Antibody Fv design against a Thermococcus DUF3783 protein

Target, a DUF3783 domain-containing protein from Thermococcus: MPKVLAIGFSREELDLLRKTLEVPVECVSRDCLQMPVSEVFESAKGDECPWHERKFVLMADVDGRAIREIIGKVKKLGLGRVIFAAPTEVSMKWTLDELLKELVEEDDYFRALSWAKKNVKKGPFLDFKP

Starting Fv (chains numbered sequentially, H: for heavy and L: for light, with target residues unprefixed): VH: EVQLQQSGPVLVKPGASVKISCKASGYNFTSYYMHWVRQSNGKSLEWIGRISPTTDAASYKHNFKDKASLTVDKSSSTAYMELHSLTSEDSAVYYCARFSPGYWGQGTTLTVSS VL: QAVVTQESALTTSPGETVTLTCRSSTGAVTKGNGANWVQEKPDHLFTGLIAGSIRRMPGVPARFSGSLIGDKAALTITGAQTEDEAIYFCALKQKPRIVFGGGTKLTVL

A model of the two together, with the target as the first chain:
């Protein structure tokens, strides 16, 4: 069953996600941090999950089209920077804490890459033009 | 700015235990793992382990599982490493570090001498 | 376990460009195992230079740059200076571990 887990959102933001997305959206309690990600997807329920400084939308049982649609819809809500992930068969076995920390590290890298592309056109970084 | 401030140098006899502190500032302490690394006699760096400040869960390199114990105090944003059953081969400089991005403590020199 | 390999020593002169490399025994260096470059100066002073293979840390001189070249991570010093004489370590992520190279001693004569 397609499902979205939301972390870092207020109650009002969660309500907006639920109105906008056509798949179930559940907030995740911080008590789930030591659970395997797969079990969090199976059992997560909640109305508030603002306990993380970053915003996450985690997706399960969705194909590439559904992933793109979810990302597009969430971005249109103007909720700031959101980290999107569809955990793999391997990362579904990690604890939620592990997954979130890996996503933060990856997000930091993409922030650096995006900043370099926009702000250092002629510097020592690679030119990203086609 | 991100800073990692470690406790001062330690001189102990074989068989002792020590606890090294690492106080973090300038970032959200719980968003990143804290790693511990040592360097013996100017040789290569050796990873000891890491700890999640969110869950207190720690992972260790196999040869350090019985040597090191990692803890955190979230209220003071401080990570700790306790080293047990020390021998002269444990004499090294010990560092705390955050690897996304790479910030290093100033190091804590441990000398184990009879 | 991965072995991370670096040149043991390199010699350059002031004003020259020098490139240090970092290779993993288990495969290509990628953004997923993103290289961290760290400078060690006398009295065990460690300074992070590059994170995520390419990102220069705040306060690091612009002559330092990180890149991926083929299967390797690279640290390039463009216009080396005498104060760049140091040991340079590469660190790769092999979750949950961080694996360090043996370090490259850079001499600037």
């Amino acid at each position: 069953m397609p499902k979205v887990l939301a972390i870092g959102f207020s109650r009002e933001e969660l309500d907006l996600l639920r109105k906008t997305l056509e798949v179930p959206v559940e907030c995740v309690s911080r008590d789930c941090l030591q659970m395997p990600v797969s079990e969090v997807f199976e059992s997560a329920k909640g109305d508030e999950c603002p306990w993380h400084e970053r915003k996450f939308v985690l997706m399960a049982d969705v194909d590439g089209r559904a992933i793109r649609e979810i990302i597009g819809k969430v971005k249109k809500l103007g909720l700031g920077r959101v980290i999107f992930a569809a955990p793999t068969e391997v990362s579904m076995k990690w604890t939620l804490d592990e997954l979130l920390k890996e996503l933060v590290e990856e997000d930091d890298y993409f922030r650096a890459l995006s900043w370099a592309k926009k702000n250092v056109k002629k510097g020592p970084f690679l030119d990203f033009k086609p | 700015e991100v800073q990692l401030q470690q406790s001062g140098p330690v001189l102990v006899k074989p068989g002792a235990s020590v606890k090294i502190s690492c106080k973090a500032s300038g970032y959200n302490f719980t968003s990143y793992y804290m790693h511990w690394v040592r360097q013996s006699n100017g040789k290569s760096l050796e990873w000891i382990g890491r700890i999640s400040p969110t869950t207190d869960a720690a992972s260790y390199k196999h040869n350090f599982k019985d040597k090191a114990s990692l803890t955190v105090d979230k209220s003071s944003s401080t990570a700790y490493m306790e080293l047990h059953s020390l021998t002269s081969e444990d004499s090294a400089v010990y560092y705390c570090a955050r690897f996304s991005p790479g910030y290093w403590g100033q190091g804590t020199t441990l000398t184990v001498s009879s | 376990q991965a072995v991370v390999t670096q040149e043991s020593a390199l010699t350059t002169s002031p004003g020259e460009t020098v490139t240090l490399t970092c290779r993993s025994s288990t495969g290509a260096v990628t953004k997923g195992n993103g290289a961290n470059w760290v400078q060690e100066k006398p009295d065990h002073l460690f300074t992070g230079l590059i994170a995520g293979s390419i990102r220069r840390m705040p306060g690091v001189p612009a002559r330092f740059s990180g890149s991926l070249i083929g299967d390797k991570a690279a640290l390039t010093i463009t216009g080396a200076q005498t104060e760049d004489e140091a040991i340079y370590f590469c660190a790769l992520k092999q979750k949950p571990r961080i694996v360090f190279g043996g370090g490259t001693k850079l001499t600037v004569l």

All structures and binding effects described here are computed predictions, plausible but unmeasured.

Round 1 tested H:Y33W in CDR-H1, where the tyrosine lay against target K101. The predicted effect was neutral, and the mutation was not kept. Tryptophan reached E98 as well as K101, but the extra ring surface apparently added little.

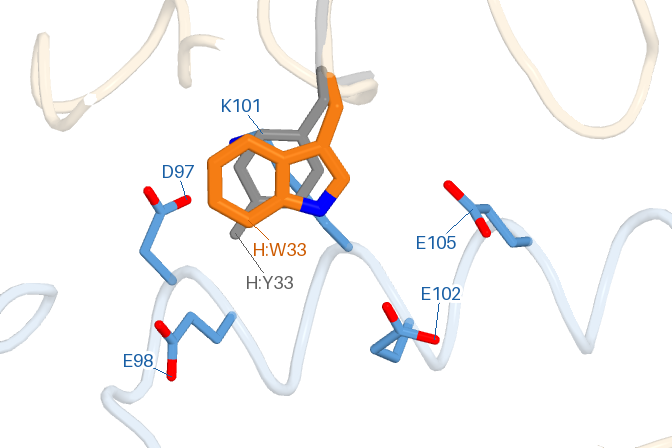
H:Y33W near target E98 and K101, with the old side chain gray, the new one orange and target residues blue. In every panel, a dashed line is a polar contact in that particular model; the text goes by what most predictions agree on, which may be fewer bonds.

Round 2 tested H:S31L in the same loop, replacing a serine hydrogen-bonded to E53. It was predicted to strengthen binding greatly, giving the new best design so far. Leucine rested against E53 and V104, and H:Y33 picked up E98. Burying nonpolar surface probably outweighed the loss of hydrogen bonds from the serine, from H:T30 to K101 and from H:Y32 to R54.

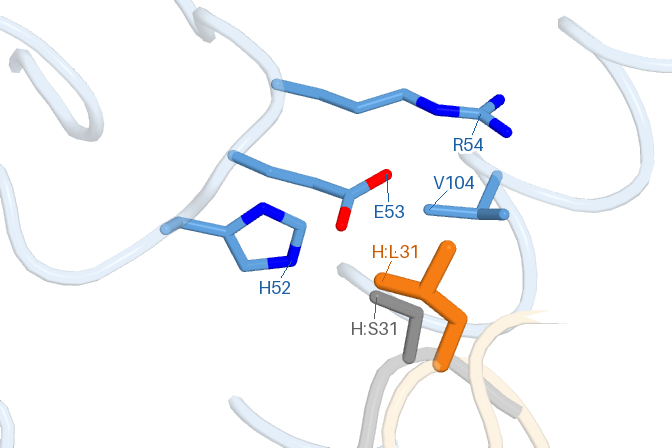
H:S31L with target H52, E53, R54 and V104.

In round 3, H:R50L replaced a CDR-H2 arginine that formed a salt bridge with E98. The mutation was expected to reduce affinity and was dropped. Leucine found no lasting contact, presumably because a shorter, uncharged side chain could not engage the glutamate.

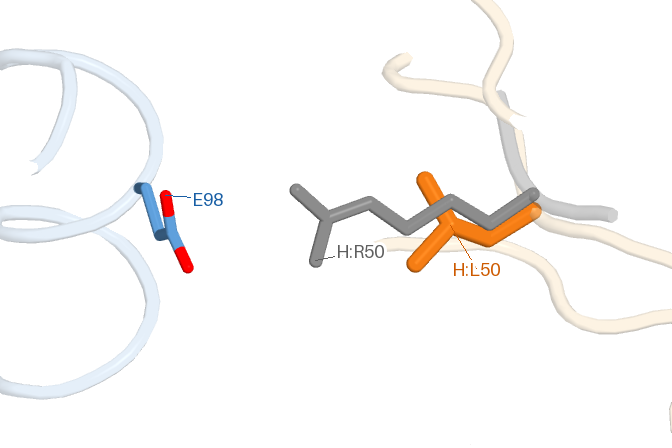
H:R50L with target E98.

Round 4 combined H:Y32K+H:S52T. The CDR-H1 tyrosine had touched V104 and E105 and hydrogen-bonded to D108, while the CDR-H2 serine had hydrogen-bonded to D97 and K101. The pair scored far below the best design so far and was discarded. The Fv could no longer be placed reliably on the target, so contacts offered no explanation, and neither mutation could be singled out.

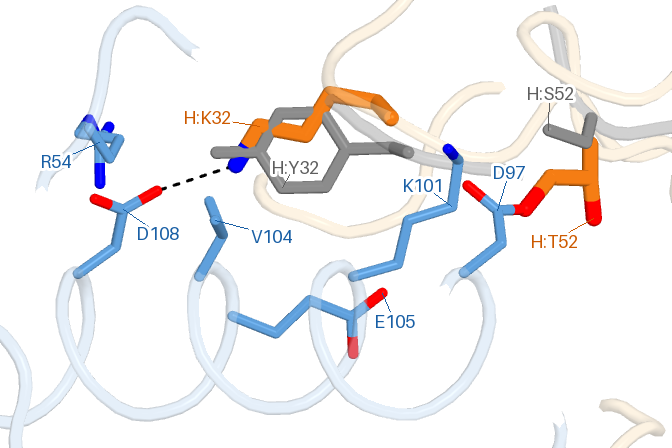
H:Y32K+H:S52T with target D97, K101, V104, E105 and D108.

Round 5 tried H:Y32M+H:Y33W, replacing the tyrosine at V104, E105 and D108 and its neighbour at E98 and K101. The predicted effect was negative, and neither mutation was kept. Methionine only grazed K101, V104 and E105, tryptophan retained the old contacts, and H:S100 gained a hydrogen bond to E105. Since H:Y33W alone had been neutral in the starting design, the likelier cost was losing the H:Y32 ring and its bond to D108.

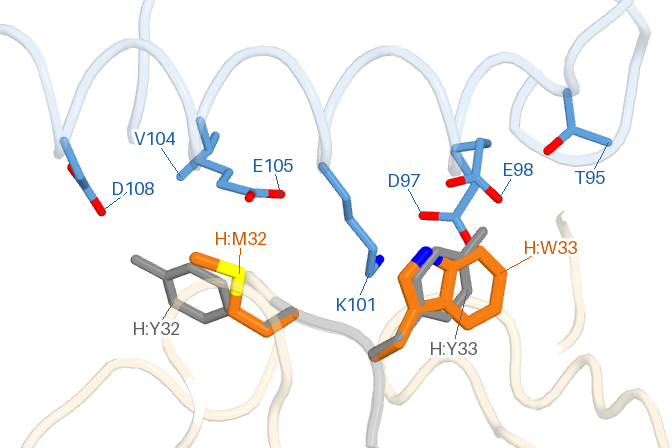
H:Y32M+H:Y33W with target E98, K101, V104, E105 and D108.

Round 6 introduced H:L31D+L:R55P. The leucine had sat against E53 and V104, and the CDR-L2 arginine against Y109. Together they were predicted to impair binding and were set aside. In a shifted pose, proline still met Y109, while aspartate touched H52 and hydrogen-bonded to the E53 backbone. Placing a negative charge beside E53 may have hurt, but the proline could also have contributed, as could a lost salt bridge between L:K95 and E102.

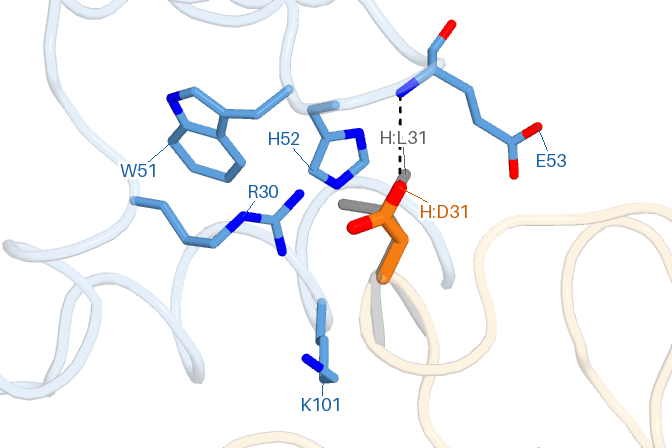
H:L31D near target H52 and E53, with the old binder overlaid on the new pose.

Round 7 tested L:G32A+L:R55F. The CDR-L1 glycine had no stable target contact, and the arginine leaned on Y109. The pair was expected to enhance affinity, and both mutations entered the best design so far. The pose moved, and phenylalanine spread across Y109, A112 and L113 on a helix and L126, D127 and F128 on a loop. H:T30 regained its backbone hydrogen bond to K101, while H:L31 lost V104 and H:Y32 lost E105. A ring plausibly suited this largely hydrophobic patch better than a charge did. Alanine stayed clear of the target, though its contribution was not tested separately.

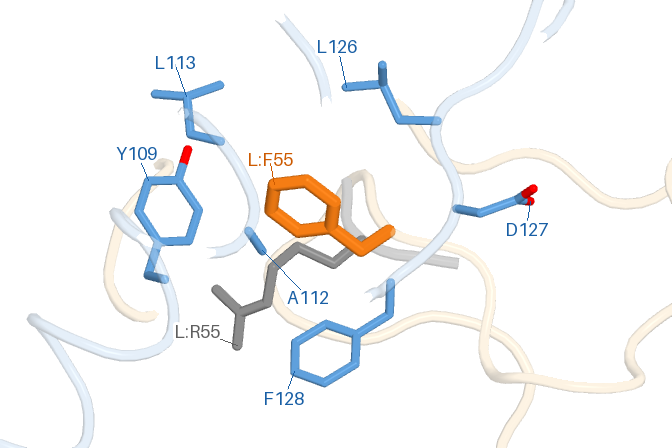
L:R55F with target Y109, A112, L113, L126, D127 and F128, the old binder overlaid on the new pose.

In round 8, H:P101L changed a CDR-H3 proline lying against F128. The variant scored above the best design so far and replaced it. Leucine kept the F128 contact, H:L31 returned to V104, and L:R56 met F125. A larger nonpolar side chain or a freer backbone may have helped the Fv settle against the target's C-terminal loop.

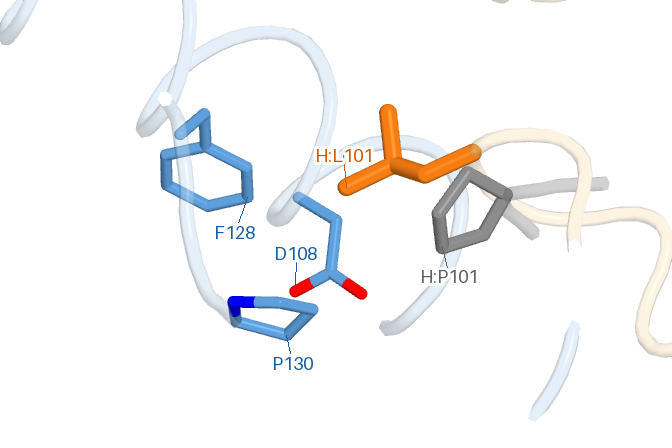
H:P101L with target D108, F128 and P130.

Round 9 paired H:T30Y+L:A32F. The CDR-H1 threonine made a backbone hydrogen bond to K101, and the alanine just brushed Y109. Predicted binding was essentially unchanged, so neither was adopted. The backbone bond survived the change of side chain. Phenylalanine contacted Y109 and F110, but L:F55 lost L126 and L:K95 lost its packing against E98, which perhaps cancelled the gain.

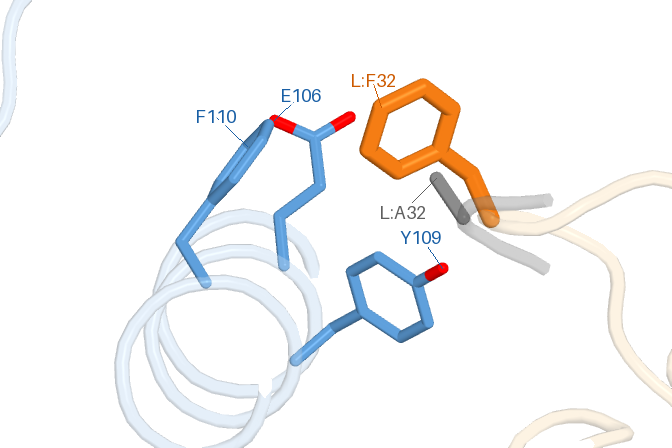
L:A32F with target E106, Y109 and F110.

Round 10 tried H:L31N+L:F55M, replacing the leucine at E53 and V104 and the phenylalanine at Y109, A112, L113 and L126. The predicted effect was strongly negative, and the pair was rejected. Asparagine touched and hydrogen-bonded to E53 but left V104, and methionine held only A112. The contacts of H:L101 with F128 and L:R56 with F125 also disappeared. Reduced hydrophobic burial was a likely cause, though each mutation's share was unknown.

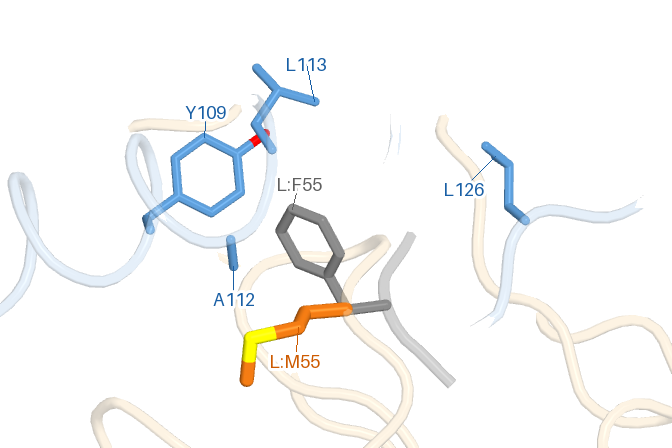
L:F55M with target Y109, A112, L113 and L126.

Round 11 tested H:R98G at the base of CDR-H3, where the arginine made only glancing contact with D108. It was predicted to weaken binding severely and was dropped. Glycine made no persistent contact, and the pose shifted. Packing was lost between H:N28 and E53, H:L101 and F128, and L:F55 and A112, although L:A51 reached Y109 and L:K95 formed a salt bridge with E102. Such widespread changes suggested that the arginine supported the loop's shape, and its charge may also have suited this acidic surface.

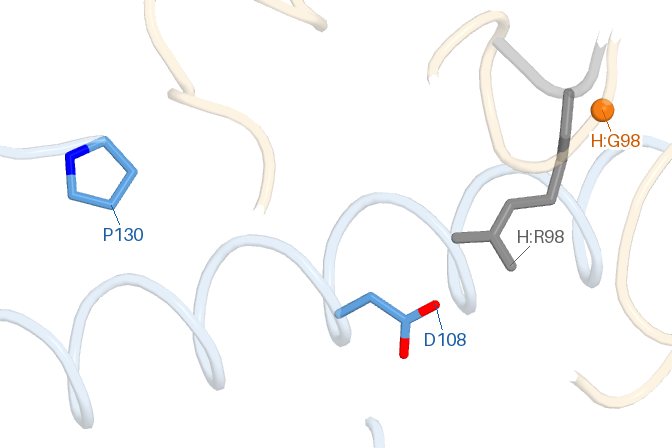
H:R98G with target D108 and P130.

In round 12, H:Y33Q replaced the tyrosine resting on K101. The variant scored below the best design so far and was not kept. Glutamine still touched K101, while H:Y32 gained E105 and L:R56 lost F125. With tryptophan tolerated earlier, a flat aromatic face seemed a better partner for the lysine's aliphatic stem than a flexible amide.

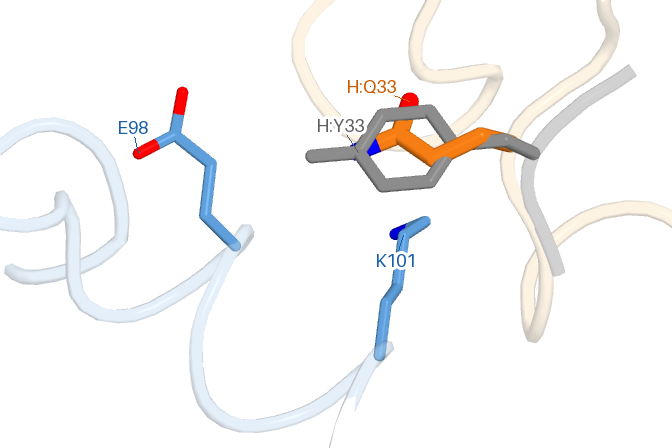
H:Y33Q with target E98 and K101.

Round 13 combined H:N28D+H:Y103N. The CDR-H1 asparagine had touched and hydrogen-bonded to E53, and the CDR-H3 tyrosine had skimmed F128. The pair was expected to reduce affinity sharply and was discarded. In an altered pose, aspartate formed a salt bridge with target R30, and H:N103 had no regular partner. Packing was lost at D108, L113 and F125. Repulsion from E53 or weaker support for CDR-H3 could each have been responsible.

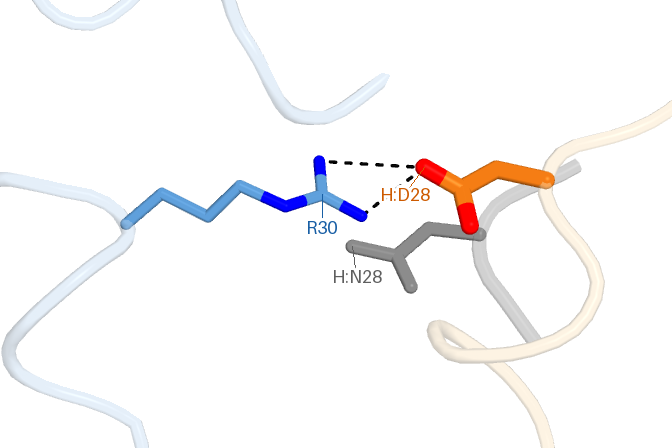
H:N28D with target R30, the old binder overlaid on the new pose.

Round 14 tested L:F55V, replacing the ring that covered Y109, A112, L113 and L126. It scored about level with the best design so far, and phenylalanine stayed. Valine touched only A112 and L113, and the contacts of H:L101 with F128 and L:R56 with F125 were lost. Nonpolar contact with A112 and L113 may therefore have been sufficient, with the loop contacts mattering less than they had seemed to.

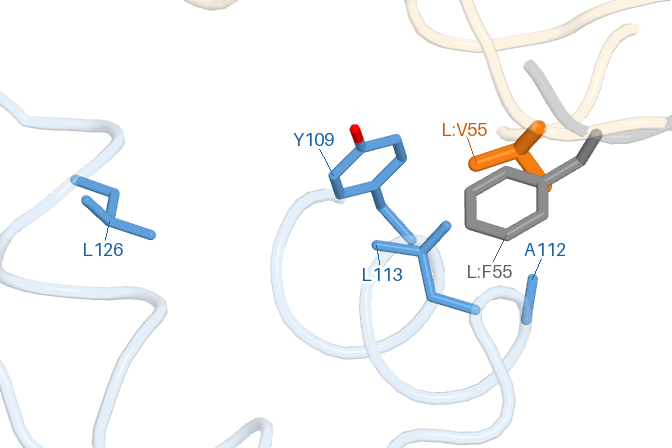
L:F55V with target Y109, A112, L113 and L126.

The best design overall came from round 8 and carried H:S31L+H:P101L+L:G32A+L:R55F. It scored far above the starting Fv, and its interface was modelled with confidence.

Final sequence: VH: EVQLQQSGPVLVKPGASVKISCKASGYNFTLYYMHWVRQSNGKSLEWIGRISPTTDAASYKHNFKDKASLTVDKSSSTAYMELHSLTSEDSAVYYCARFSLGYWGQGTTLTVSS VL: QAVVTQESALTTSPGETVTLTCRSSTGAVTKANGANWVQEKPDHLFTGLIAGSIFRMPGVPARFSGSLIGDKAALTITGAQTEDEAIYFCALKQKPRIVFGGGTKLTVL

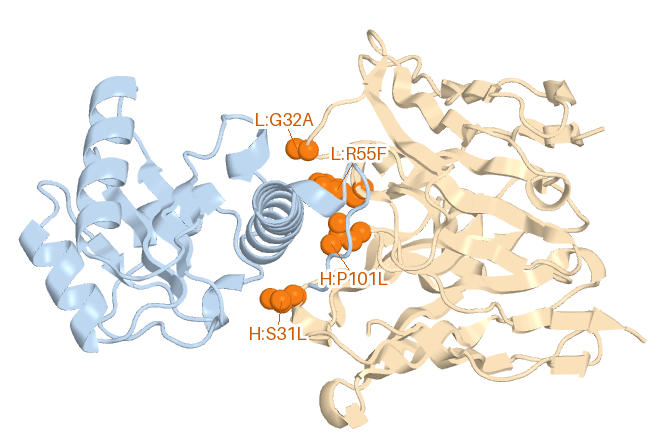
The final complex, with the target pale blue, the binder pale orange and side chains that differ from the start as orange spheres.

Against this target, the predictions favored nonpolar side chains added around an intact polar network. The clearest gain was H:L31 against E53 and V104. H:L101 beside F128 also helped, and either L:F55 or L:V55 suited A112 and L113. The predictions supported keeping H:Y32 at V104 and D108, an aromatic residue such as H:Y33 on K101, the charge of H:R50 for E98, and H:R98 despite its slight direct contact. The final model also retained hydrogen bonds from H:N28 to E53 and from H:S52, H:T54 and H:T55 to the D97 and K101 patch, plus salt bridges from L:K93 to E102 and E105 and from L:K95 to E98, though none of these positions was tested alone. The predictions argued against removing either heavy-chain arginine or the H:Y33 ring. Less certainly, since the evidence came from paired mutations, they also disfavored replacing H:Y32, making H:L31 polar, or placing acidic residues near E53.